The starting design is an 85-residue helical minibinder set against a phage gp6-like head-tail connector protein from Brevibacillus.

Target sequence: MLTTLEKAKQMLGMRGSIVNDTLLLPYITVASQQIEAYCKRKFRKQDYTEYHDGGRHTINLLHLPIHDIHHVKGPSGSLSYKLLKSQGSIYCPYGFPAGKHGIEITYNGGYVLPGEATEDKPQTLPEAIEMACILLVKDLLHESTRVQGIESERLDVMHVKYRQEKKATASHLPLHVVALLSPYVSRWV

Starting binder sequence: RFEFNIRLLRFVHLVVKKLEKMKPSEQKAFVKSARSRFKRMRKENEDADEELIDQIEAVFESAIKLIEKQDAKKSSSGKKKKFSR

Folding the sequences together gives this model.
């Protein structure tokens, strides 16, 4: 999750009950997943494994920033490389061995998320991404309220299912959320 | 798919908001019916995110616990304030 329950409540001005707090968690989860889908990358600091085509001198990794490379393997075993951290890439002066999906890279990348931060590991997730998540939660909550107020809503799954399918096909991230995310969108897709 | 996840989200939101306005005597049957409907929605679509499903089950569990607490107090004292706390 790209924000915490407590931060989202504070920024949205929500006064909680146990049920309202519990209801907010699924909103944060959906918003976080939509942001990662839009950016075409994960943000969580963890180990990732990627498979890339060989035959080029440079391989661009997806889950930035890069902290450590655990290994780079070709068809015949470990490969030499140079890490270009500022570019989020690995480099081989003679080119990586040719082959479709022939290069395996396991590395540590991403940000320390707000809910995973400790005194020894402070949050590194940019505040712009966390704010984008909170603003998207706000919009999702508002849309749920708008749908409820516009339709004669009943707890009839068929009526709710029909309306949500129409909304989902028209769903796009709001422009103010997209503006915050723009520096973090993957360029390599 | 996010379409199904958004549908689940709106469903559980409507359940919670309707419970807040509903008579306490009707809440228990309503929550049980809503949870059964959620179970059918899960069966109709396998794209559901497991973390999201678990969080929605926690919403139902929180609501049921609050309703059961209100029922216990009602049988001993006779009056109770509204559901949402």
């Amino acid at each position: 999750m790209l924000t915490t329950l407590e931060k989202a409540k504070q920024m949205l001005g929500m006064r909680g009950s146990i049920v309202n707090d519990t209801l907010l968690l699924p909103y944060i989860t959906v918003a976080s997943q939509q942001i990662e889908a839009y950016c075409k990358r994960k943000f969580r600091k963890q180990d990732y494994t990627e498979y890339h085509d060989g035959g080029r001198h440079t391989i661009n990794l997806l889950h930035l920033p890069i902290h450590d490379i655990h290994h780079v393997k070709g068809p015949s075993g470990s490969l030499s490389y140079k890490l270009l951290k500022s570019q989020g890439s690995i480099y081989c002066p003679y080119g990586f061995p040719a082959g479709k999906h022939g290069i395996e890279i396991t590395y540590n990348g991403g940000y320390v998320l707000p809910g995973e931060a400790t005194e020894d590991k402070p949050q590194t997730l940019p505040e712009a991404i966390e704010m984008a998540c909170i603003l998207l939660v706000k919009d999702l909550l508002h849309e749920s309220t708008r749908v409820q107020g516009i339709e004669s809503e009943r707890l009839d799954v068929m009526h709710v299912k029909y309306r949500q399918e129409k909304k989902a096909t028209a769903s796009h991230l709001p422009l103010h959320v997209v503006a915050l995310l723009s520096p973090y969108v993957s360029r390599w897709v | 798919r996010f379409e199904f996840n958004i549908r689940l989200l709106r469903f559980v939101h409507l359940v919670v908001k309707k419970l807040e306005k509903m008579k306490p005597s009707e809440q228990k049957a309503f929550v049980k019916s809503a949870r059964s409907r959620f179970k059918r929605m899960r069966k109709e679509n396998e794209d559901a995110d497991e973390e999201l499903i678990d969080q929605i089950e926690a919403v139902f569990e929180s609501a049921i616990k609050l309703i059961e607490k209100q029922d216990a107090k009602k049988s001993s004292s006779g009056k109770k304030k509204k559901f949402s706390r």

The binder's first helix lies along the target's helical surface from Val19 to Ala37 and also reaches Glu143, Ser144, Gln148 and Leu155. Its third helix runs beside target residues Thr22 to Val30, while its second helix touches target Leu155. All structures and binding effects here are computed and would need experimental confirmation.

## Round 1: Position 37

Problem: Binder Arg37, in the second helix, has no lasting contact with the target. Would you expect Arg37 to Leu to destabilise the complex?

Solution: Yes, the complex is likely destabilised. Leucine meets target Leu155 and His159, and binder Asn5 and Arg7 gain hydrogen bonds. However, binder Val12 loses target Leu23 and binder Arg10 loses target Ser144, which may outweigh those gains. The starting design remains the running best.

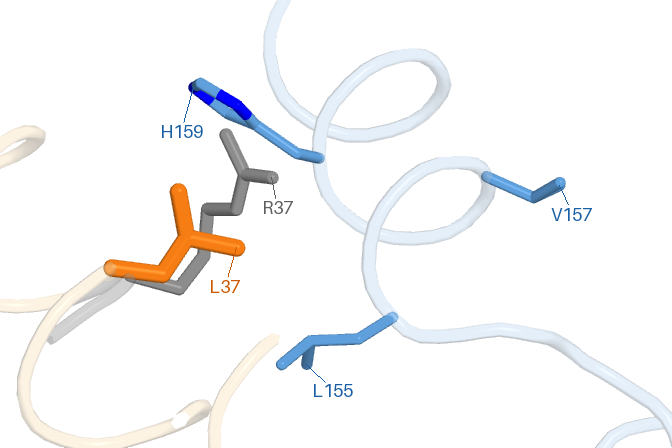
Arg37 to Leu, with the old side chain gray, the new one orange, and target Leu155, Val157 and His159 blue. Dashes in these pictures mark polar contacts in a single prediction; the description keeps to bonds found in a majority of the models.

## Round 2: Positions 30 and 44

Problem: In the binder's second helix, Phe30 rests against target Leu155, while Glu44 is off the interface. Would a variant with Phe30 to His and Glu44 to Pro bind less well than the running best?

Solution: No, it is predicted to bind about as well. Neither new residue holds the target, suggesting that the Leu155 contact is dispensable. Neither edit is kept.

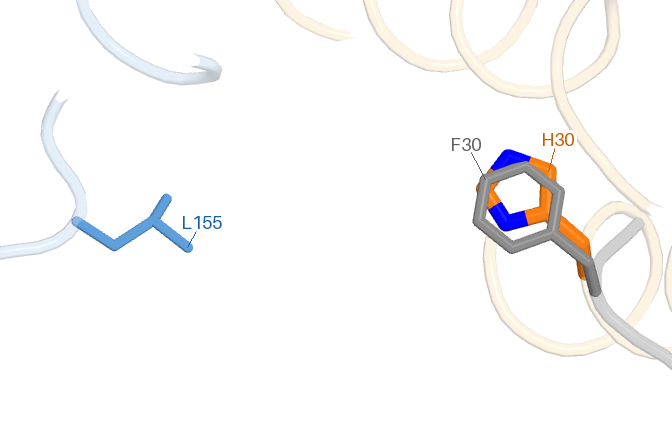
Phe30 to His beside target Leu155.

## Round 3: Positions 9 and 59

Problem: Binder Leu9, in the first helix, nestles against target Pro26, Tyr27 and Val30. Binder Val59, in the third, touches target Thr22. Would ordering Leu9 to Val with Val59 to Met give me a better binder?

Solution: No, the prediction is a worse binder. Both positions keep their partners, but the binder shifts, gaining some contacts while its Val12, His13 and Leu14 lose others. Shorter valine may pull the helix out of place, though methionine could also be responsible. Both edits are dropped.

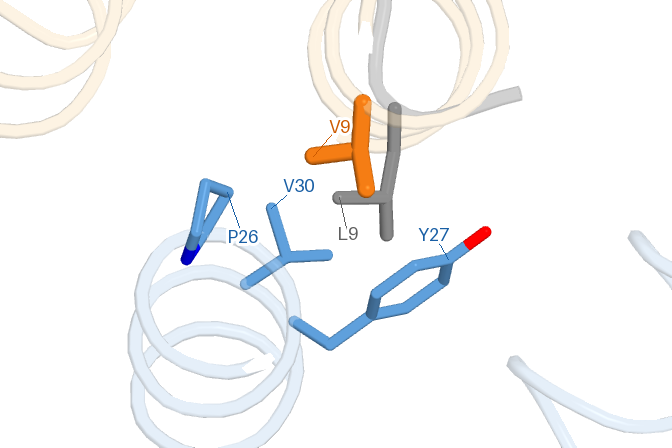
Leu9 to Val among target Pro26, Tyr27 and Val30.

## Round 4: Position 7

Problem: Binder Arg7, in the first helix, has no regular target partner. Does Arg7 to His help or hurt?

Solution: Neither, as modelled. Histidine settles against target Met158 and Tyr162, but these peripheral contacts apparently add little. The running best is unchanged.

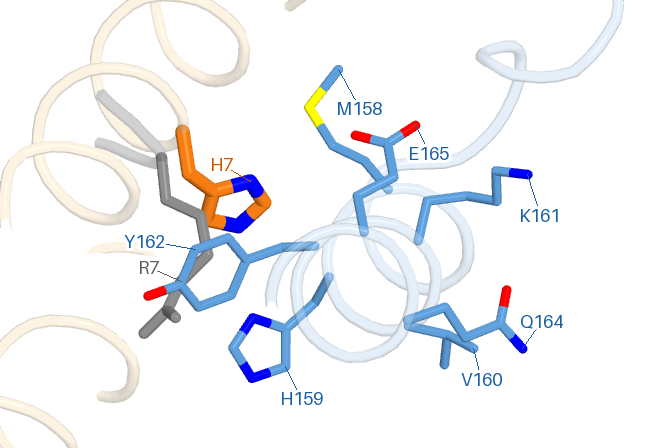
Arg7 to His near the target stretch from Met158 to Glu165.

## Round 5: Positions 20 and 62

Problem: Binder Glu20, in the first helix, grazes target Asn20. Binder Ser62, in the third, only just reaches target Ile18, Val19 and Thr22. Would you expect Glu20 to Gln with Ser62 to Val to destabilise the complex?

Solution: No, the complex is likely stabilised. Gln20 still only grazes its neighbour, whereas Val62 fits against all three of its own, and binder Leu66 joins it at target Val19. Covering this largely nonpolar patch with a nonpolar side chain plausibly explains the gain, although the edits are not tested apart. Both enter the running best.

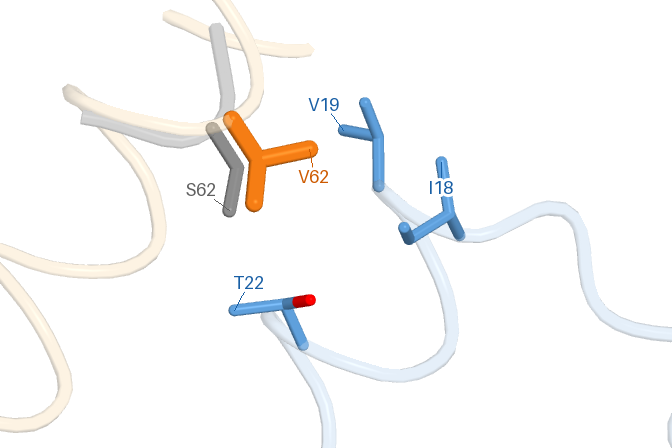
Ser62 to Val beside target Ile18, Val19 and Thr22.

## Round 6: Positions 6 and 9

Problem: Binder Ile6 lightly brushes target Val30 and Gln34, one helical turn from where binder Leu9 meets target Pro26, Tyr27 and Val30. Would a variant with Ile6 to Arg and Leu9 to Tyr bind less well than the running best?

Solution: Yes, far less well by prediction, and the binder can no longer be placed reliably. A charged side chain and a bulky, hydroxyl-bearing ring may both be awkward on this nonpolar surface, but their effects cannot be separated. Neither is kept.

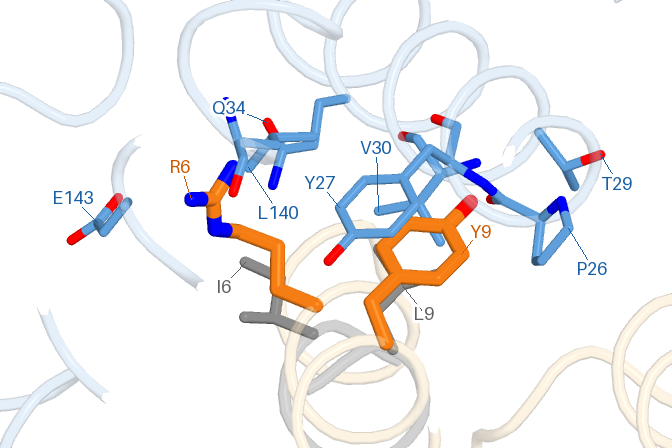
Leu9 to Tyr and Ile6 to Arg, overlaid on the earlier design's pose near target Pro26, Tyr27, Val30 and Gln34.

## Round 7: Positions 37 and 55

Problem: In the running best, binder Arg37 hydrogen-bonds to the backbone of target Leu155. Binder Gln55, in the third helix, lies against target Leu25 and Pro26 and hydrogen-bonds to Thr29. Would ordering Arg37 to Leu with Gln55 to Phe give me a better binder?

Solution: No, a much worse binder is expected. Leu37 meets target Leu155 and His159, and Phe55 covers target Met1, Leu25 and Pro26, but both hydrogen bonds disappear. Leu37 is already unfavourable alone in round 1, and losing the bond to Thr29 may add to the cost. Both edits are dropped.

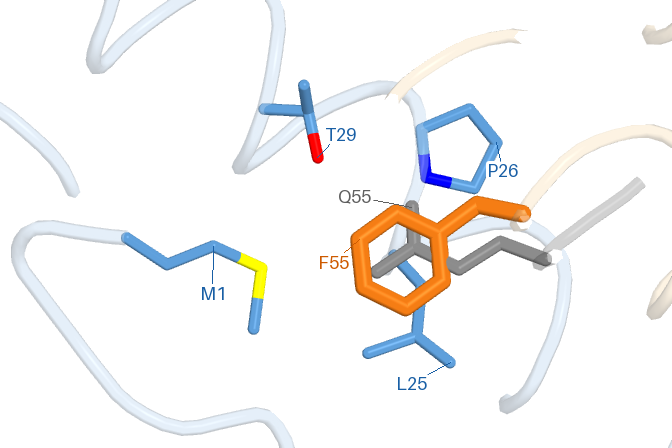
Gln55 to Phe among target Met1, Leu25, Pro26 and Thr29.

## Round 8: Position 58

Problem: Binder Ala58, in the third helix, just skims target Thr22. Does Ala58 to Leu help or hurt?

Solution: Neither, in the prediction. Leucine makes fuller contact with Thr22, but binder Val59 and Val62 already touch that residue, perhaps leaving little to gain. Alanine stays.

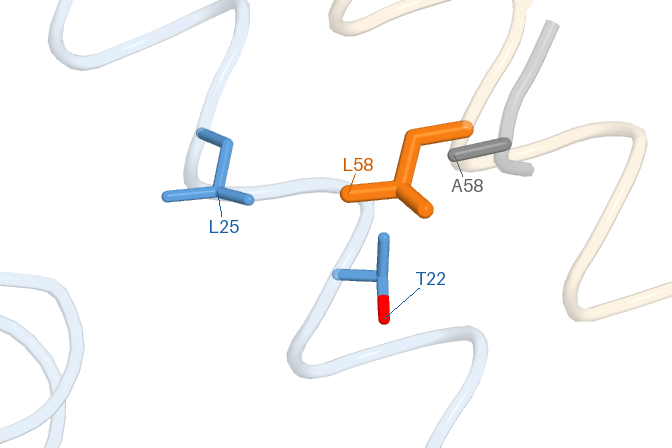
Ala58 to Leu near target Thr22 and Leu25.

## Round 9: Position 25

Problem: Binder Ser25, in the second helix, lies away from the target. Would you expect Ser25 to Lys to destabilise the complex?

Solution: No, complex stability likely stays the same. The binder shifts its position, but lysine finds no partner either, so its charge probably matters little here. The edit is not kept.

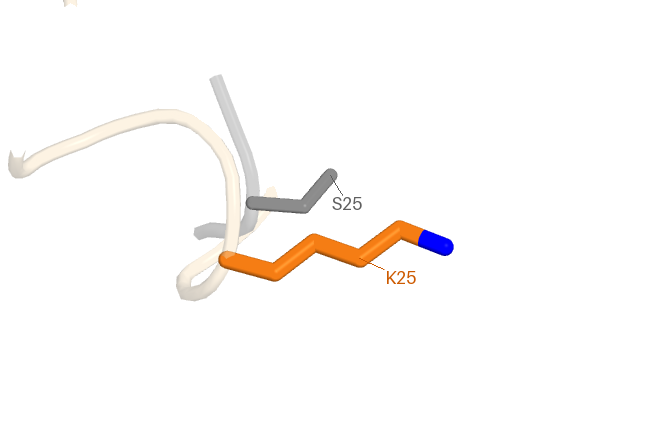
Ser25 to Lys, with no target residue near enough to draw.

## Round 10: Position 9

Problem: Binder Leu9 sits against target Pro26, Tyr27 and Val30. Would the Leu9 to Glu variant bind less well than the running best?

Solution: Yes, it is predicted to bind far less well, with no dependable placement on the target. This single edit isolates the position's importance. Burying a carboxylate against these nonpolar surfaces would probably strip away its water without supplying a counter-charge. Leucine stays.

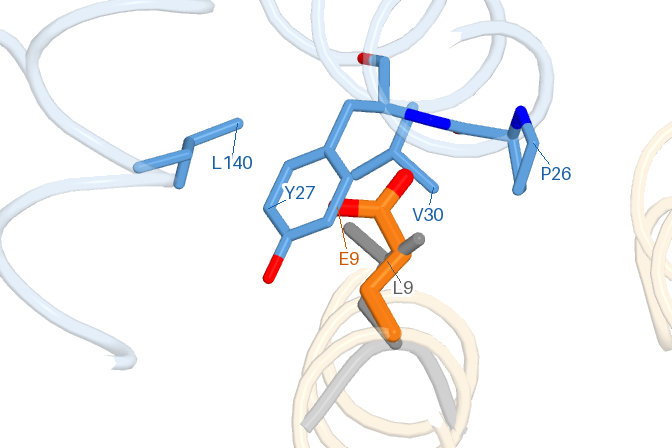
Leu9 to Glu, overlaid on the earlier design's pose beside target Pro26, Tyr27, Val30 and Leu140.

## Round 11: Position 37

Problem: Binder Arg37 donates a hydrogen bond to the backbone of target Leu155. Would ordering Arg37 to His give me a better binder?

Solution: No, the computed result is an equivalent binder. Histidine gives up the bond and leans on target Met158, so that bond seems inessential. Since leucine fares worse here, the position may simply prefer a polar side chain. Arginine is retained.

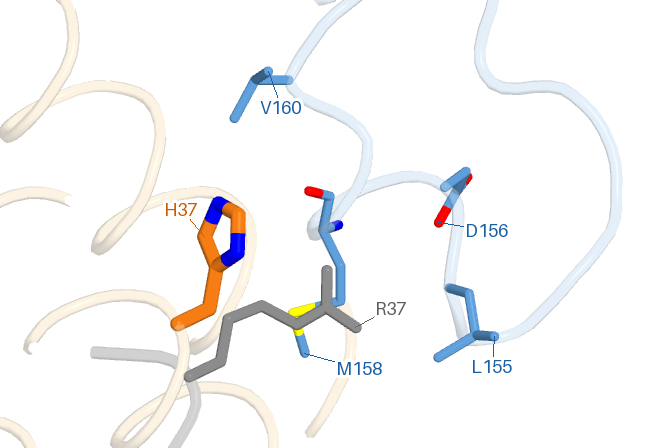
Arg37 to His near target Leu155, Asp156, Met158 and Val160.

## Round 12: Position 49

Problem: Binder Asp49, in the loop before the third helix, is now only loosely in touch with target Thr29 and Gln33. Does Asp49 to Asn help or hurt?

Solution: Neither, as computed. Asparagine rests against Gln33 and hydrogen-bonds to it, while binder Leu66 loses target Val19. A short polar side chain seems adequate here, charged or not. The running best stands.

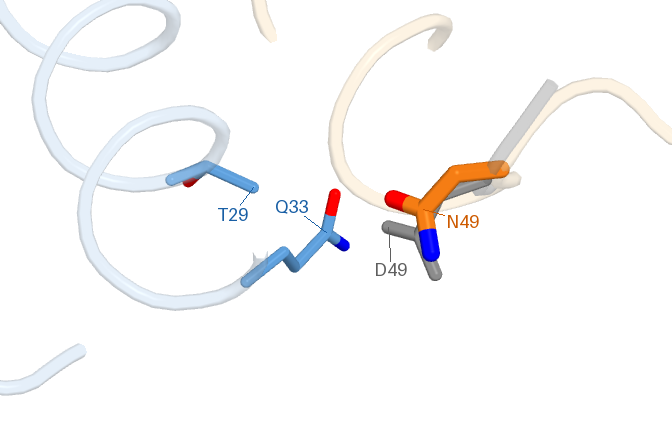
Asp49 to Asn beside target Thr29 and Gln33.

## Round 13: Position 4

Problem: Binder Phe4, early in the first helix, makes no consistent contact with the target. Would you expect Phe4 to Trp to destabilise the complex?

Solution: No, the complex is likely stabilised. Tryptophan has no consistent partner either, so its own contacts do not explain the gain. Elsewhere, binder Asn5, His13 and Phe83 pick up target Val30, Ser144 and Val19, respectively, hinting at an indirect effect on how the binder sits. Trp4 joins the running best.

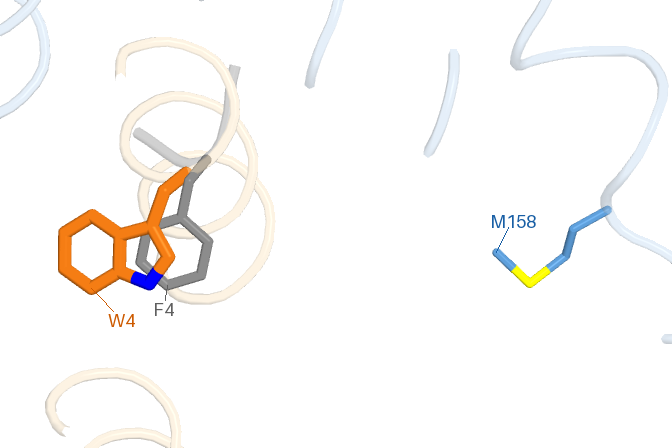
Phe4 to Trp near target Met158.

## Round 14: Position 2

Problem: Binder Phe2, at the start of the first helix, spreads across target Gln33, Gln34, Ala37 and Ala170. Would the Phe2 to Ile variant bind less well than the running best?

Solution: Yes, less well according to the prediction. Isoleucine reaches only Gln34. Both side chains are hydrophobic, so the breadth of the flat ring is probably what counts. Phenylalanine stays.

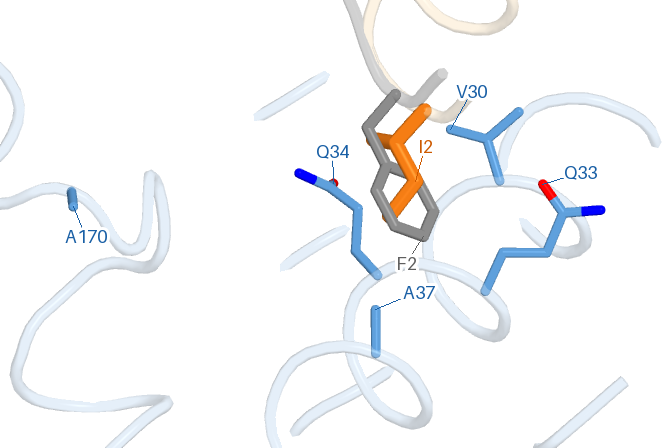
Phe2 to Ile among target Val30, Gln33, Gln34, Ala37 and Ala170.

## Round 15: Positions 55 and 75

Problem: Binder Gln55 lies against target Leu25 and Pro26 and hydrogen-bonds to Thr29. Binder Ser75, further along the third helix, is clear of the interface. Would ordering Gln55 to Leu with Ser75 to Leu give me a better binder?

Solution: No, a worse binder is predicted. Leu55 touches target Met1, Leu25, Pro26 and Thr29 but cannot form the hydrogen bond, and Leu75 finds no partner. Together with round 7, this suggests that nonpolar contact does not replace glutamine's bond, although neither round changes position 55 alone. Both edits are dropped.

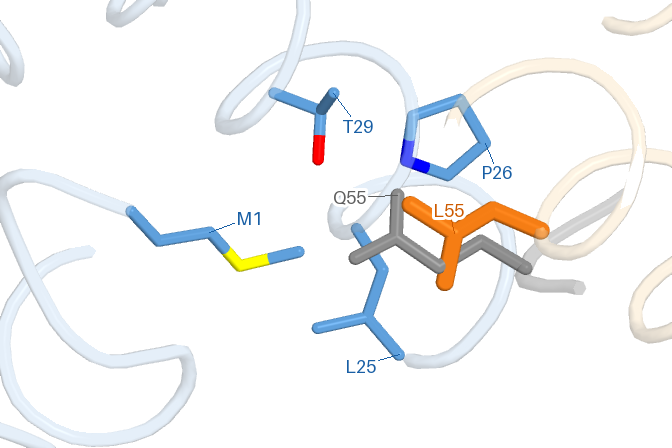
Gln55 to Leu among target Met1, Leu25, Pro26 and Thr29.

## Round 16: Positions 16 and 49

Problem: Binder Val16, in the first helix, fits against target Val19 and Leu23. Binder Asp49 now rests on target Gln33 and hydrogen-bonds to it. Does Val16 to Phe with Asp49 to Gln help or hurt?

Solution: The pair hurts predicted binding greatly. Gln49 preserves the Gln33 contacts, but Phe16 loses target Leu23, as do binder Val12 and His13. His13 also stops resting against target Tyr27. The large ring may wedge the first helix away, making it the likelier cause, though it is not tested alone. Neither edit is kept.

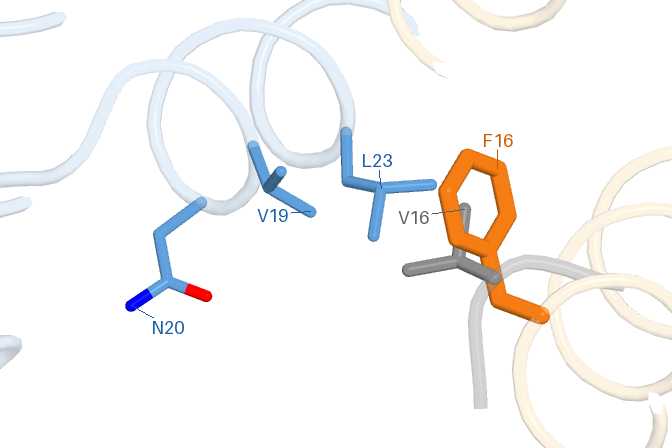
Val16 to Phe beside target Val19, Asn20 and Leu23.

## Round 17: Positions 5 and 9

Problem: Binder Asn5 touches target Val30 and hydrogen-bonds to Gln33, while binder Leu9 meets target Pro26, Tyr27 and Val30. Would you expect Asn5 to Gln with Leu9 to Phe to destabilise the complex?

Solution: Yes, the complex is likely destabilised, and severely. Gln5 only brushes Gln33. Phe9 keeps leucine's partners, but binder Val16 loses target Leu23. The longer amide may miss its hydrogen bond and the ring may crowd the interface, so either could contribute. Both are dropped.

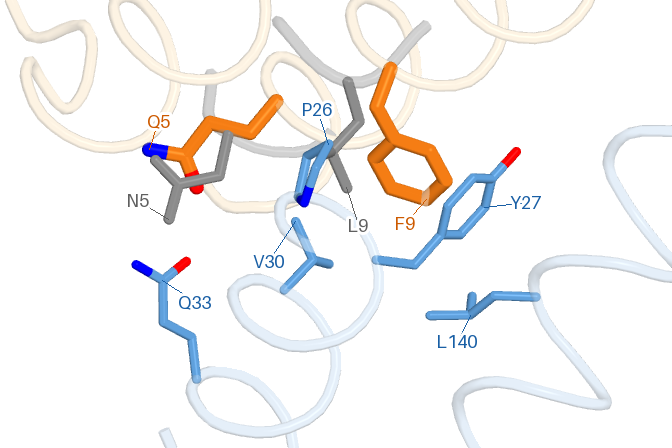
Leu9 to Phe and Asn5 to Gln near target Pro26, Tyr27, Val30, Gln33 and Leu140.

## Round 18: Position 19

Problem: Binder Leu19, in the first helix, does not regularly reach the target. Would the Leu19 to Tyr variant bind less well than the running best?

Solution: No, it is expected to bind about as well. Tyrosine grazes target Val19, binder Phe83 lets go of that residue, and binder Leu66 gains target Ile18. These small exchanges may cancel out. Leucine stays.

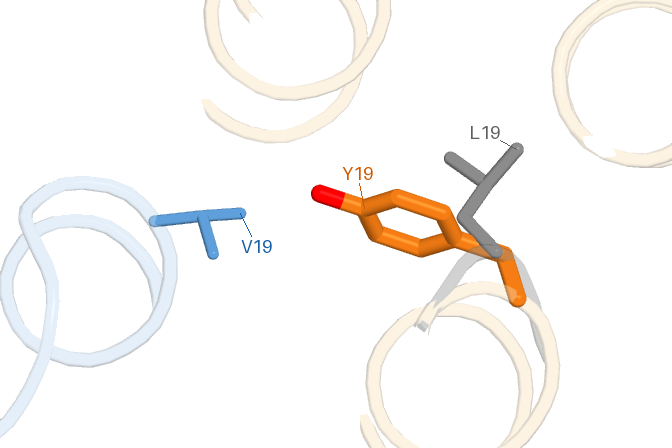
Binder Leu19 to Tyr beside target Val19.

## The best design and what the target favours

The best design comes from round 13 and carries Phe4 to Trp, Glu20 to Gln and Ser62 to Val. It is predicted to be a far better binder than the starting design, with a confidently modelled interface.

Final binder sequence: RFEWNIRLLRFVHLVVKKLQKMKPSEQKAFVKSARSRFKRMRKENEDADEELIDQIEAVFEVAIKLIEKQDAKKSSSGKKKKFSR

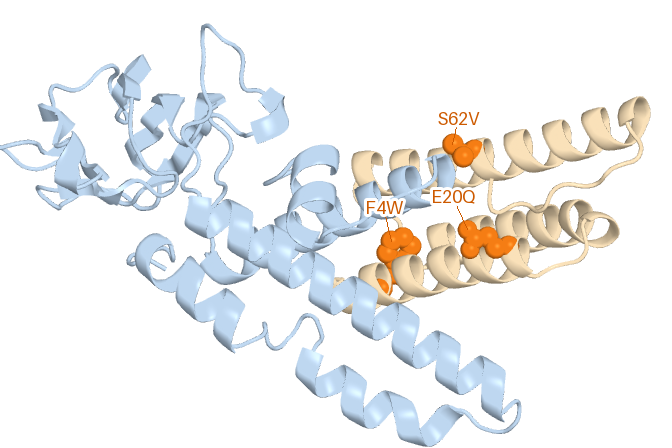
The whole final complex, with the target pale blue, the binder pale orange and the side chains that differ from the start as orange spheres.

The predictions favour close nonpolar contact along the target surface from Ile18 to Val30. Binder position 9 suits leucine against target Pro26, Tyr27 and Val30. Glutamate there is highly unfavourable, and variants containing valine, phenylalanine or tyrosine all fare worse, though each carries a second edit. Valine appears to suit binder position 16, against target Val19 and Leu23, and position 62, against target Ile18, Val19 and Thr22. Binder position 2 favours a broad aromatic ring over target Gln33, Gln34, Ala37 and Ala170, and tryptophan at position 4 seems to help indirectly.

Polar contacts border this surface in the final model. Binder Asn5 and Asp49 hydrogen-bond to target Gln33, binder Gln55 to target Thr29 and binder His13 to target Tyr27, while binder Arg10 forms a salt bridge with target Glu165. His13 and Arg10 are never edited, so their importance is untested.

Overall, the predictions favour keeping the first helix snug against the target and position 55 able to hydrogen-bond. They caution against charge at binder position 9 and leucine at 37 and, more tentatively, against bulky rings at 9 and 16. Extra contacts at the margins, as at positions 7 and 58, bring no clear predicted gain.